# Reading an antibody interface on a sigma factor domain

The binder covers a mostly helical surface of its target, where a patch of hydrophobic side chains lies beside an acidic loop and an arginine-rich stretch. The target is an RNA polymerase sigma factor 70 region 4 type 2 domain-containing protein from Streptosporangiales, and the binder is an antibody Fv.

Target sequence: MGEAMDMLADSDRELLALTLWEGLDPGEIATVLGCSRNAVRIRLHRARKRFAKALEKTRPSAAGFASRPLIEKESG

Starting design: VH: EVQLQQSGAELVKPGASVKISCKASGYIFLLHYMNWVKQSRGKSLEWIGYINPFSGRTNYNQRFKGKATLTVDKSSSTAYIQLNSLTSEDSAVYYCARAEIDEAGTMDYWGQGTSVTVSS VL: DIVMTQTTSSLSASLGDRVTISCRASQDLSKFLNWYQQKPDGTVKLLLYYASSLQSGVPSRFSGSGSGTDYSLTISNLEPEDIATYYCQQDSNKPWTFGGGTKLEIK

Predicted complex (target, then binder):
Amino acid sequence: MGEAMDMLADSDRELLALTLWEGLDPGEIATVLGCSRNAVRIRLHRARKRFAKALEKTRPSAAGFASRPLIEKESG
Amino acid sequence: EVQLQQSGAELVKPGASVKISCKASGYIFLLHYMNWVKQSRGKSLEWIGYINPFSGRTNYNQRFKGKATLTVDKSSSTAYIQLNSLTSEDSAVYYCARAEIDEAGTMDYWGQGTSVTVSS
Amino acid sequence: DIVMTQTTSSLSASLGDRVTISCRASQDLSKFLNWYQQKPDGTVKLLLYYASSLQSGVPSRFSGSGSGTDYSLTISNLEPEDIATYYCQQDSNKPWTFGGGTKLEIK
Repeated sequence: MGEAMDMLADSDRELLALTLWEGLDPGEIATVLGCSRNAVRIRLHRARKRFAKALEKTRPSAAGFASRPLIEKESG
Repeated sequence: EVQLQQSGAELVKPGASVKISCKASGYIFLLHYMNWVKQSRGKSLEWIGYINPFSGRTNYNQRFKGKATLTVDKSSSTAYIQLNSLTSEDSAVYYCARAEIDEAGTMDYWGQGTSVTVSS
Repeated sequence: DIVMTQTTSSLSASLGDRVTISCRASQDLSKFLNWYQQKPDGTVKLLLYYASSLQSGVPSRFSGSGSGTDYSLTISNLEPEDIATYYCQQDSNKPWTFGGGTKLEIK
């Protein structure tokens, strides 16, 4: 877990720490960071995918492969 | 393949407690919320709360505070709901349902449900 | 709490029909609205999320639309396995809340 976290950019690590260690959901994170819930959702989706790849490199047997497509809220 | 296997039906007396398990497999348990949902006979679904399995932090629907306690066992990838001081109004089917961390309220996989019957 | 209303509690249709199930919220959901199918045996599946995004493994005859407070689920070309109760659910604000359900029966 810690080794995989060290492979991430600082911003991904911050988001995952708020989610995993602090236990905040996307709405709560949005309040803390002062941004929209949709922005948090997009960033978290990307951070989660990068973290899953990092976990595979350090602990292949713990990898999860199921994920949904990214959901876009913003207008084009 | 994602699976959530719940423990079997419970027949209990008023005033007792019950603990329902939800064993997860096929995904990284610590990276997904676990929600719990109640369905009384012939009625709609009520959200009870969720737990973040990594931190153990919970969020409860206010209507279930004091009634329900959500926990996890990380080593067995199992979530639990304990229901206290049971009455006939607690008779229902209880579901566990996971959600990805980026969409805590989107319950993409559900357990098969556990029937709880509180009889006098 | 956000109140979710499905005014049609039951609906009968024929195989091959197109049906539309409506869902109204007491406040703007900003498309944070999901649809679930509950089979008679109690099995629950996510069909659609974020109003219109199709869950993996769900047939394309299911579609969703709507914004603000008004949302709908459309099932085209009804099949026998579509006998179920359909619930909308909002995840805009905690606590998450569900509609009362629409039971679909096939004549």

All structures and binding outcomes here are computed predictions, not measurements. Binder residues carry the prefix VH or VL and are numbered sequentially along each chain, rather than by an antibody scheme. Residues without a prefix belong to the target. Each trial modifies the parent, meaning the best design so far.

## The L20 patch and the rim of the site

In the starting design, VH S55 grazes L20, W21 and G23, while the framework residue VL Y49 rests against R68. In what direction, if any, would VH S55N/VL Y49I move predicted binding? Downward. The variant has no reliable pose, so its contacts cannot explain the loss. Crowding by asparagine and removal of an aromatic ring beside an arginine are both possibilities.

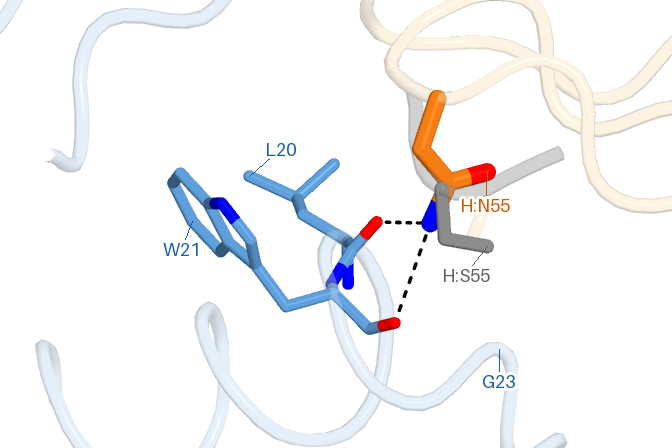
VH S55N beside L20, W21 and G23, with the old side chain in gray, the new one in orange and target residues in blue. Each close-up shows one of several predicted models, with close polar atoms joined by dashes; the description keeps to bonds found in a majority of the models.

VH F54 lies against L20 and W21, and VL Q55 only brushes R68. What is the predicted effect of VH F54Y/VL Q55E on binding? Negative. Again the complex is too uncertain to read, and the added hydroxyl cannot be separated from the added charge.

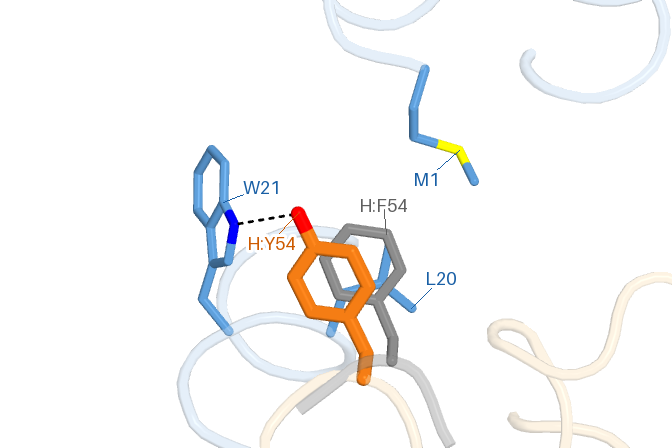
VH F54Y with target residues M1, L20 and W21.

The next trial is VH F54Q/VH R57N/VL W96Y. Besides the hydrophobic contacts of VH F54, it involves VH R57, which hydrogen-bonds to the G23 backbone and forms a salt bridge with E28, and VL W96, which skims D25. Does predicted binding drop? Yes, steeply, and no dependable pose emerges. Putting a polar amide against a hydrophobic patch while removing a salt bridge is a plausible cause, though no single replacement is isolated.

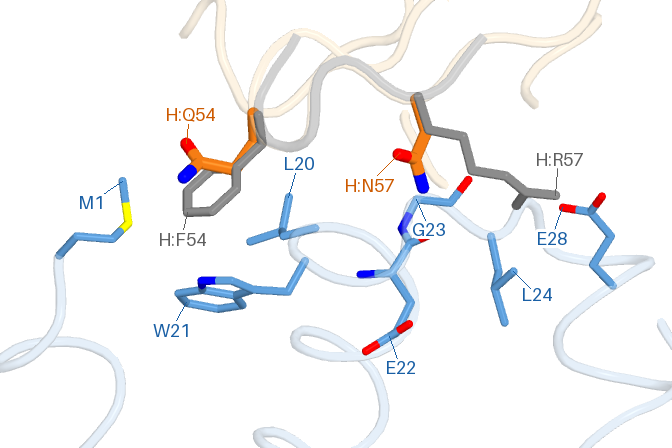
VH R57N and VH F54Q near L20, W21, G23 and E28, with the variant laid onto the parent's pose.

VH A104 sits just within reach of D25 and P26, and VL S30 has no consistent partner. Does VH A104L/VL S30D retain, exceed or fall short of the parent's predicted binding? It falls short. Its placement is uncertain, so a lack of room for leucine is only a guess.

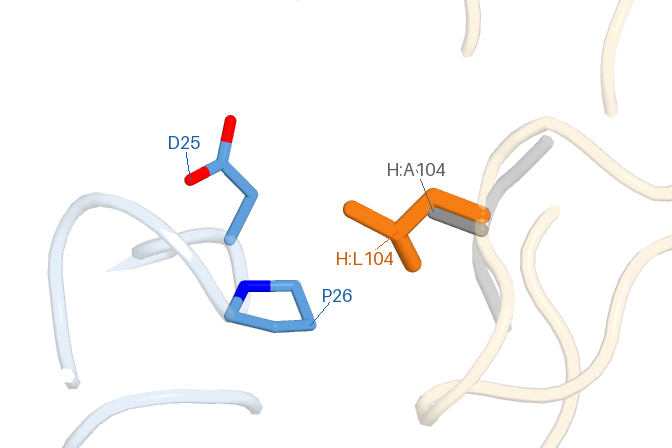
VH A104L beside target residues D25 and P26.

VH L30 makes glancing contact with L20, close to where VH F54 meets L20 and W21. Is VH L30F/VH F54Y a predicted gain in affinity? No, it is about unchanged. VH F30 reaches M1, L20, F51 and L55, and VH Y54 adds contact with M1 and a hydrogen bond to W21. However, VH L31 loses L20 and VH Y50 loses its packing against D25, so gains and losses may cancel. Tyrosine at VH 54 is tolerable in this setting, but the parent stays.

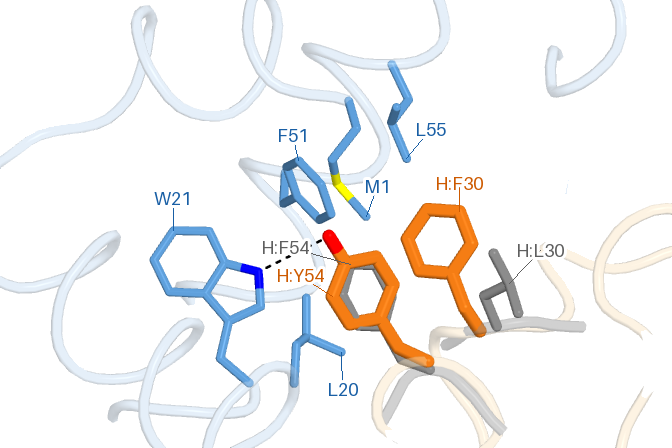
VH F54Y and VH L30F among M1, L20, W21, F51 and L55.

VH F54L/VH R57K/VH E100Q alters the ring against L20 and W21, the arginine that engages G23 and E28, and a glutamate salt-bridged to R48. Could it give a tighter hold in the model? No, the hold stays similar. VH L54 keeps L20, VH K57 keeps only its packing against G23, and VH Q100 hydrogen-bonds to R48 while still lying against it. Neither salt bridge appears essential here, but the starting design remains the parent.

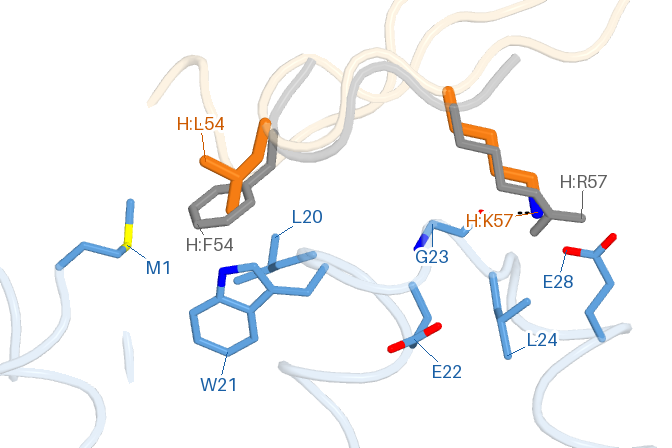
VH R57K and VH F54L near L20, W21, G23 and E28.

## Around D25 and the basic face

VH Y50 touches and hydrogen-bonds to D25, while VL Y50 leans on I71. Which way, if any, would VH Y50F/VL Y50F move predicted binding? Downward, with no trustworthy pose. Both rings lose their hydroxyl, and since D25 is thereby deprived of a hydrogen-bond donor, the VH replacement is the likelier cause.

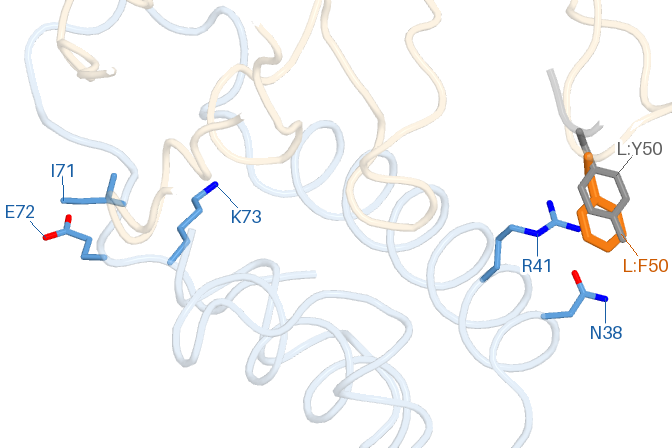
VL Y50F with target residues N38, R41, I71, E72 and K73.

VH Y50R/VH N52L/VH D102Q changes that same partner of D25, along with two other residues. VH N52 hydrogen-bonds to the T19 backbone and touches G23. VH D102 contacts L44, hydrogen-bonds to H45 and pairs with R48. What is the predicted effect on binding? Positive.

VH R50 forms a salt bridge with D25, and VH L52 settles against L20. VH Q102 spans R41, L44 and H45, with hydrogen bonds to H45 and R48. Some contacts disappear, including the bridge from VH R57 to E28. Added hydrophobic contact and the longer reach of glutamine may outweigh the losses, although the credit belongs to the set. This variant becomes the parent.

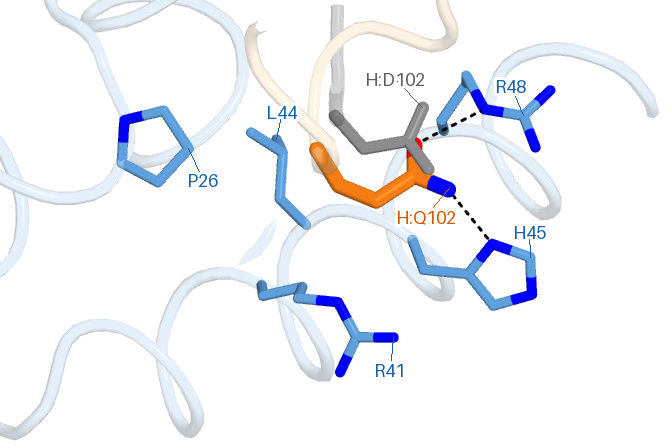
VH D102Q among P26, R41, L44, H45 and R48.

VH L31 lies against L20 and F51, and VH R50 now pairs with D25. Judge VH L31F/VH R50Y: does predicted binding drop? No, it climbs. VH F31 meets the same two residues, and the restored VH Y50 again touches and hydrogen-bonds to D25. The pose shifts, bringing VL F32 and VL Y50 to N38 and VL K94 to E28.

A larger ring may fill the hydrophobic patch better, but the gain could also come from the tyrosine or the new seating. Both replacements carry forward, so arginine at VH 50 is not needed to stay ahead of the start.

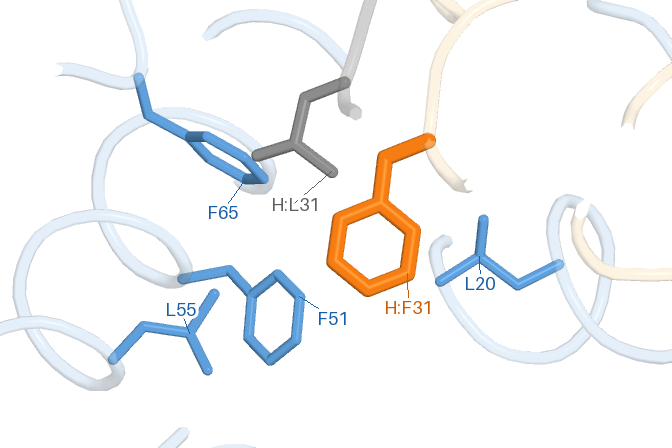
VH L31F beside L20, F51, L55 and F65.

With VH Y50 bonded to D25 and VH A104 at the fringe of D25 and P26, does VH Y50W/VH A104I retain, exceed or fall short of the parent's predicted binding? It falls short. VH I104 makes fuller contact with D25 and P26, but VH W50 leaves D25 and merely grazes G23. The bridge from VL K94 to E28 also goes. D25 seems to need a well-placed donor, which tyrosine and arginine supply and tryptophan here does not. Extra bulk at VH 104 may also contribute.

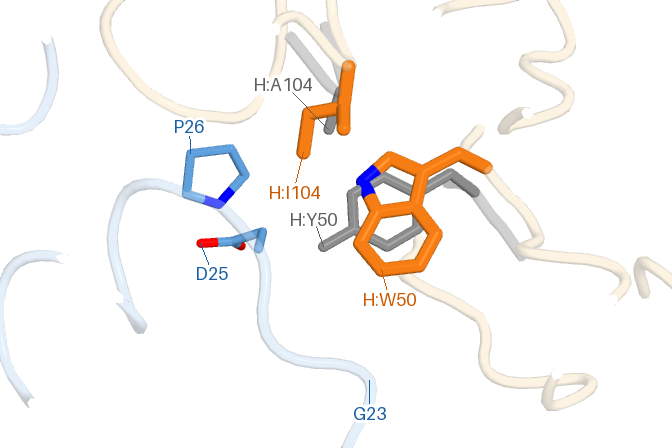
VH A104I and VH Y50W near G23, D25 and P26.

## R48 and the stretch from L20 to E28

VH F54 covers L20 and W21, and VH E100 both lies along R48 and forms a salt bridge with it. Is VH F54L/VH E100D expected to increase affinity? No, predicted affinity falls sharply. VH L54 still touches both partners. VH D100 keeps the salt bridge but loses the packing against R48, and VL Y50 no longer rests on N38. Leucine at VH 54 was tolerated in an earlier combination, which points suspicion toward the shorter acid.

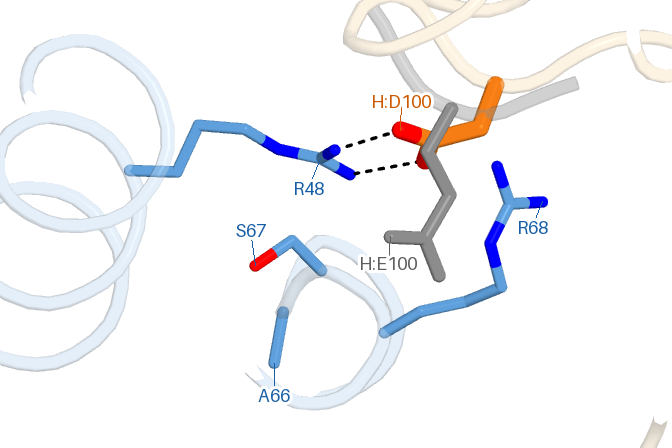
VH E100D with target residues R48, A66, S67 and R68.

In the parent, VH R57 hydrogen-bonds to the backbone of E22 and G23 and pairs with E28, while VH E100 engages R48. Could VH R57K/VH E100D tighten the modelled hold? No, it is much looser. VH K57 gives up the backbone bonds and switches its salt bridge to E22. VH D100 again bridges to R48 without lying against it, and VL F32 and VL Y50 lose N38.

Both large losses share VH E100D, whereas VH F54L and VH R57K were tolerated alongside VH E100Q in the starting design. Length therefore seems to matter more than charge at VH 100, although aspartate is never tested alone.

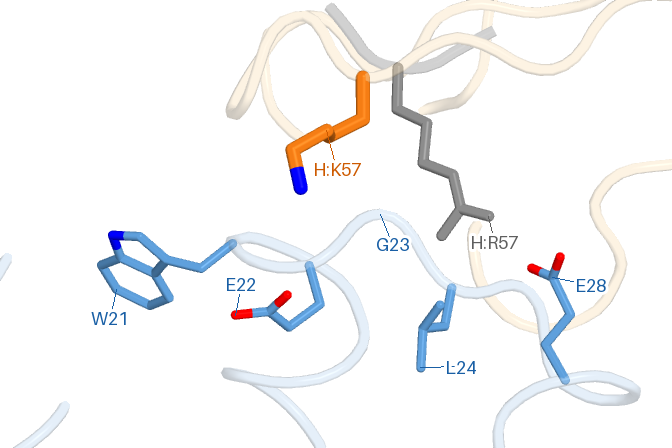
VH R57K beside W21, E22, G23, L24 and E28.

VH Y33 hydrogen-bonds to the L24 backbone and touches D25, and VH S55 only skirts L20, W21 and G23. In what direction, if any, would VH Y33W/VH S55A move predicted binding? Upward. VH W33 trades the hydrogen bond for packing across L24 and D25. VH A55 nestles against W21, and its backbone hydrogen-bonds to that of L20.

The broad indole probably covers the loop better, while the small alanine may let the two backbones approach, consistent with the earlier loss involving asparagine. The pair enters the parent together.

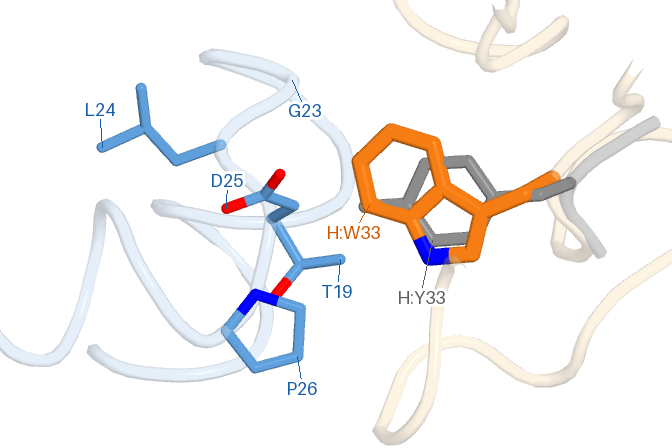
VH Y33W among T19, G23, L24, D25 and P26.

VH F54 now contacts M1, L20 and W21, and VL F32 contacts R37 and N38. What is the effect of VH F54W/VL F32W on predicted binding? Negative. VH W54 additionally reaches F51, and VL W32 exchanges N38 for R41. Yet the backbone bond from VH A55 to L20 disappears, as do the bond from VH R57 to G23 and the packing of VH Y50 against D25. The larger rings may push their neighbors out of position.

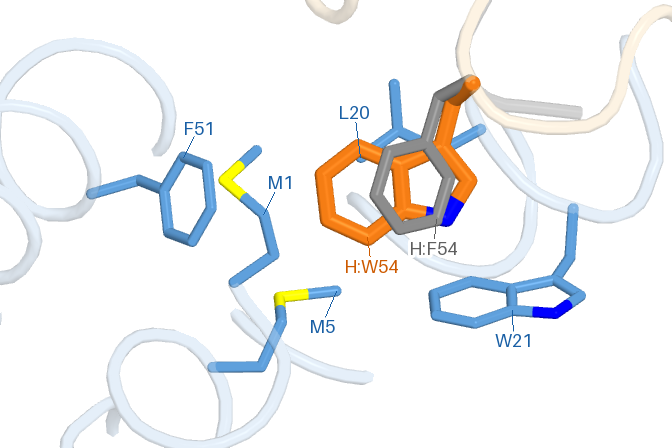
VH F54W near M1, M5, L20, W21 and F51, with the parent laid onto the variant's pose.

## From R37 to F51

VH A99 has no steady contact with the target, while VH Q102 lies across R41, L44 and H45. Judge VH A99G/VH Q102D: does predicted binding drop? Yes, it does. VH D102 recovers its hydrogen bond to H45 and salt bridge with R48 but does not cover R41. This agrees with the earlier gain involving glutamine, though VH G99, which also makes no steady contact, could hurt by making the loop more flexible.

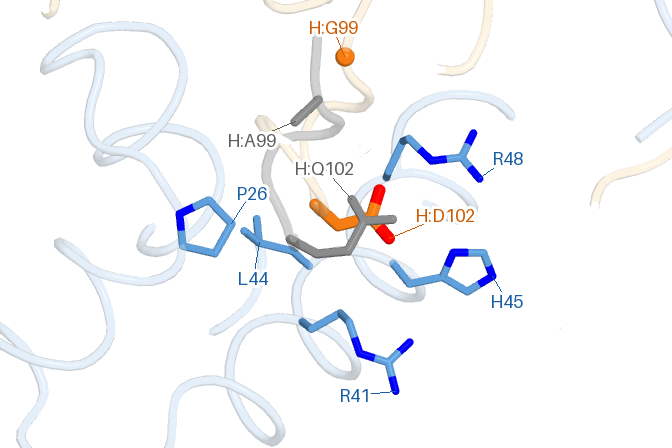
VH Q102D and VH A99G near P26, R41, L44, H45 and R48.

VH I101 rests against T19 and R48. VL D91 binds R37 through a backbone hydrogen bond and a salt bridge, and VL K94 pairs with D25 and E28. Does VH I101N/VL D91E/VL K94S retain, exceed or fall short of the parent's predicted binding? It falls far short.

VL E91 preserves the links to R37, but VL S94 loses both acids. VH N101 leaves T19 and hydrogen-bonds to R48 and S67. Nearby, VH F31 loses F51, VH W33 loses L24 and VH L52 loses T19. Disrupted hydrophobic packing and the missing salt bridges are both plausible causes.

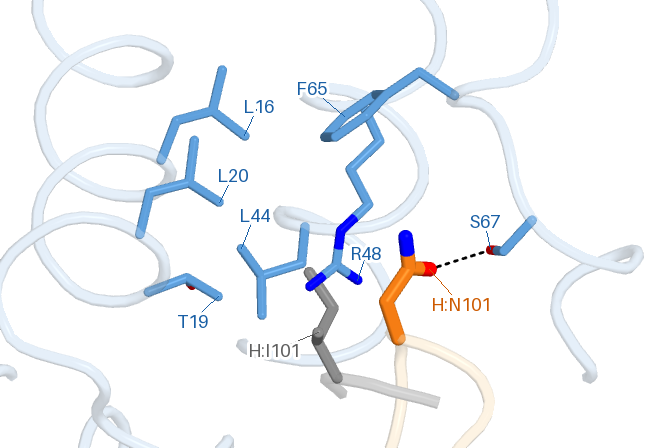
VH I101N among L16, T19, L20, L44, R48, F65 and S67.

VL Y50 hydrogen-bonds to N38 and touches R41, and VL S92 has a backbone hydrogen bond with R37. Is VL Y50F/VL S92D a predicted gain in affinity? No, it is essentially unchanged, and the parent stays. VL F50 lies against N38 and R41, while VL D92 keeps the backbone bond without adding a salt bridge. The VL Y50 hydroxyl looks dispensable, which supports suspecting VH Y50F in the earlier double replacement, although the pose has since shifted.

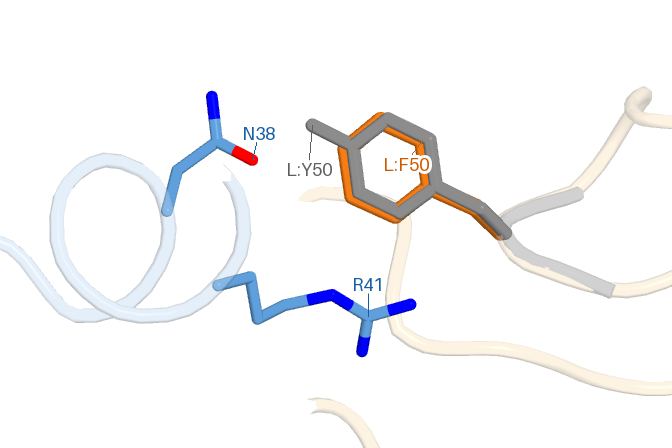
VL Y50F beside target residues N38 and R41.

VH F31 sits among M1, L20 and F51, and VH Q102 meets R41, L44 and H45. Could VH F31Y/VH Q102R give a tighter predicted hold? No, a far looser one, with no credible pose to inspect. Arginine might be repelled by R41 and R48, and the hydroxyl might sit poorly in the hydrophobic patch, but the trial cannot distinguish the two.

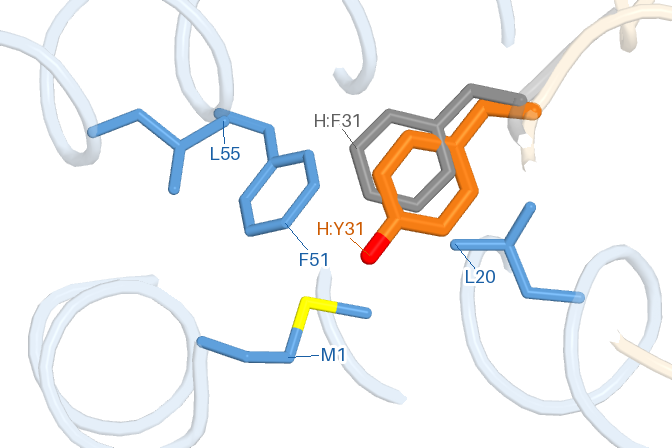
VH F31Y near M1, L20, F51 and L55, with the variant laid onto the parent's pose.

## What this target wants

The best design overall carries VH L31F/VH Y33W/VH N52L/VH S55A/VH D102Q, with VL unchanged. It is predicted to bind far better than the start, and its interface is modelled with confidence.

Final design: VH: EVQLQQSGAELVKPGASVKISCKASGYIFLFHWMNWVKQSRGKSLEWIGYILPFAGRTNYNQRFKGKATLTVDKSSSTAYIQLNSLTSEDSAVYYCARAEIQEAGTMDYWGQGTSVTVSS VL: DIVMTQTTSSLSASLGDRVTISCRASQDLSKFLNWYQQKPDGTVKLLLYYASSLQSGVPSRFSGSGSGTDYSLTISNLEPEDIATYYCQQDSNKPWTFGGGTKLEIK

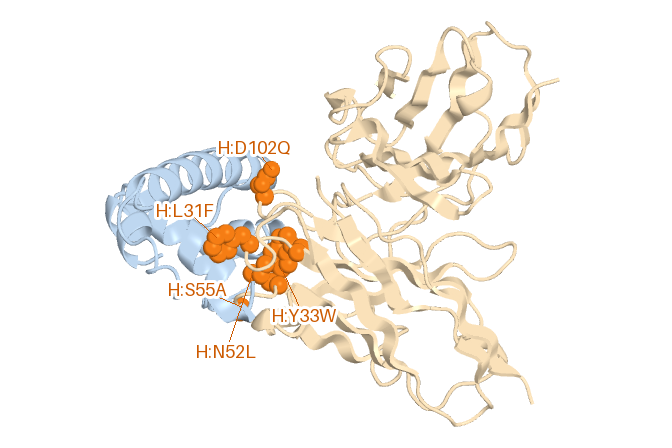
The whole final complex, with the target in pale blue, the binder in pale orange and side chains that differ from the start as orange spheres.

Since every trial combines replacements, preferences at single positions remain inferences. On the patch formed by M1, T19, L20, W21 and F51, the predictions favor hydrophobic side chains: phenylalanine at VH 31 and VH 54, leucine at VH 52, isoleucine at VH 101 and a small alanine at VH 55.

Along the acidic loop and E28, they favor tryptophan at VH 33 over L24 and D25, a donor such as tyrosine at VH 50, and positive charge at VH 57 and VL 94.

On the basic face, they favor reach as well as charge: glutamate at VH 100 for R48, and neutral glutamine at VH 102 for R41, L44 and H45. VH E103 and VL D91 supply acids for R41 and R37, while the rings at VL 32 and VL 50 cover the area around N38.

The predictions argue most consistently against shortening VH E100 to aspartate. They also disfavor combinations that remove the donor at VH 50, enlarge VH 104, put tryptophan at VH 54, place amides at VH 54 or VH 101, or bring arginine to VH 102. An added contact is worth little if the neighboring residues lose theirs.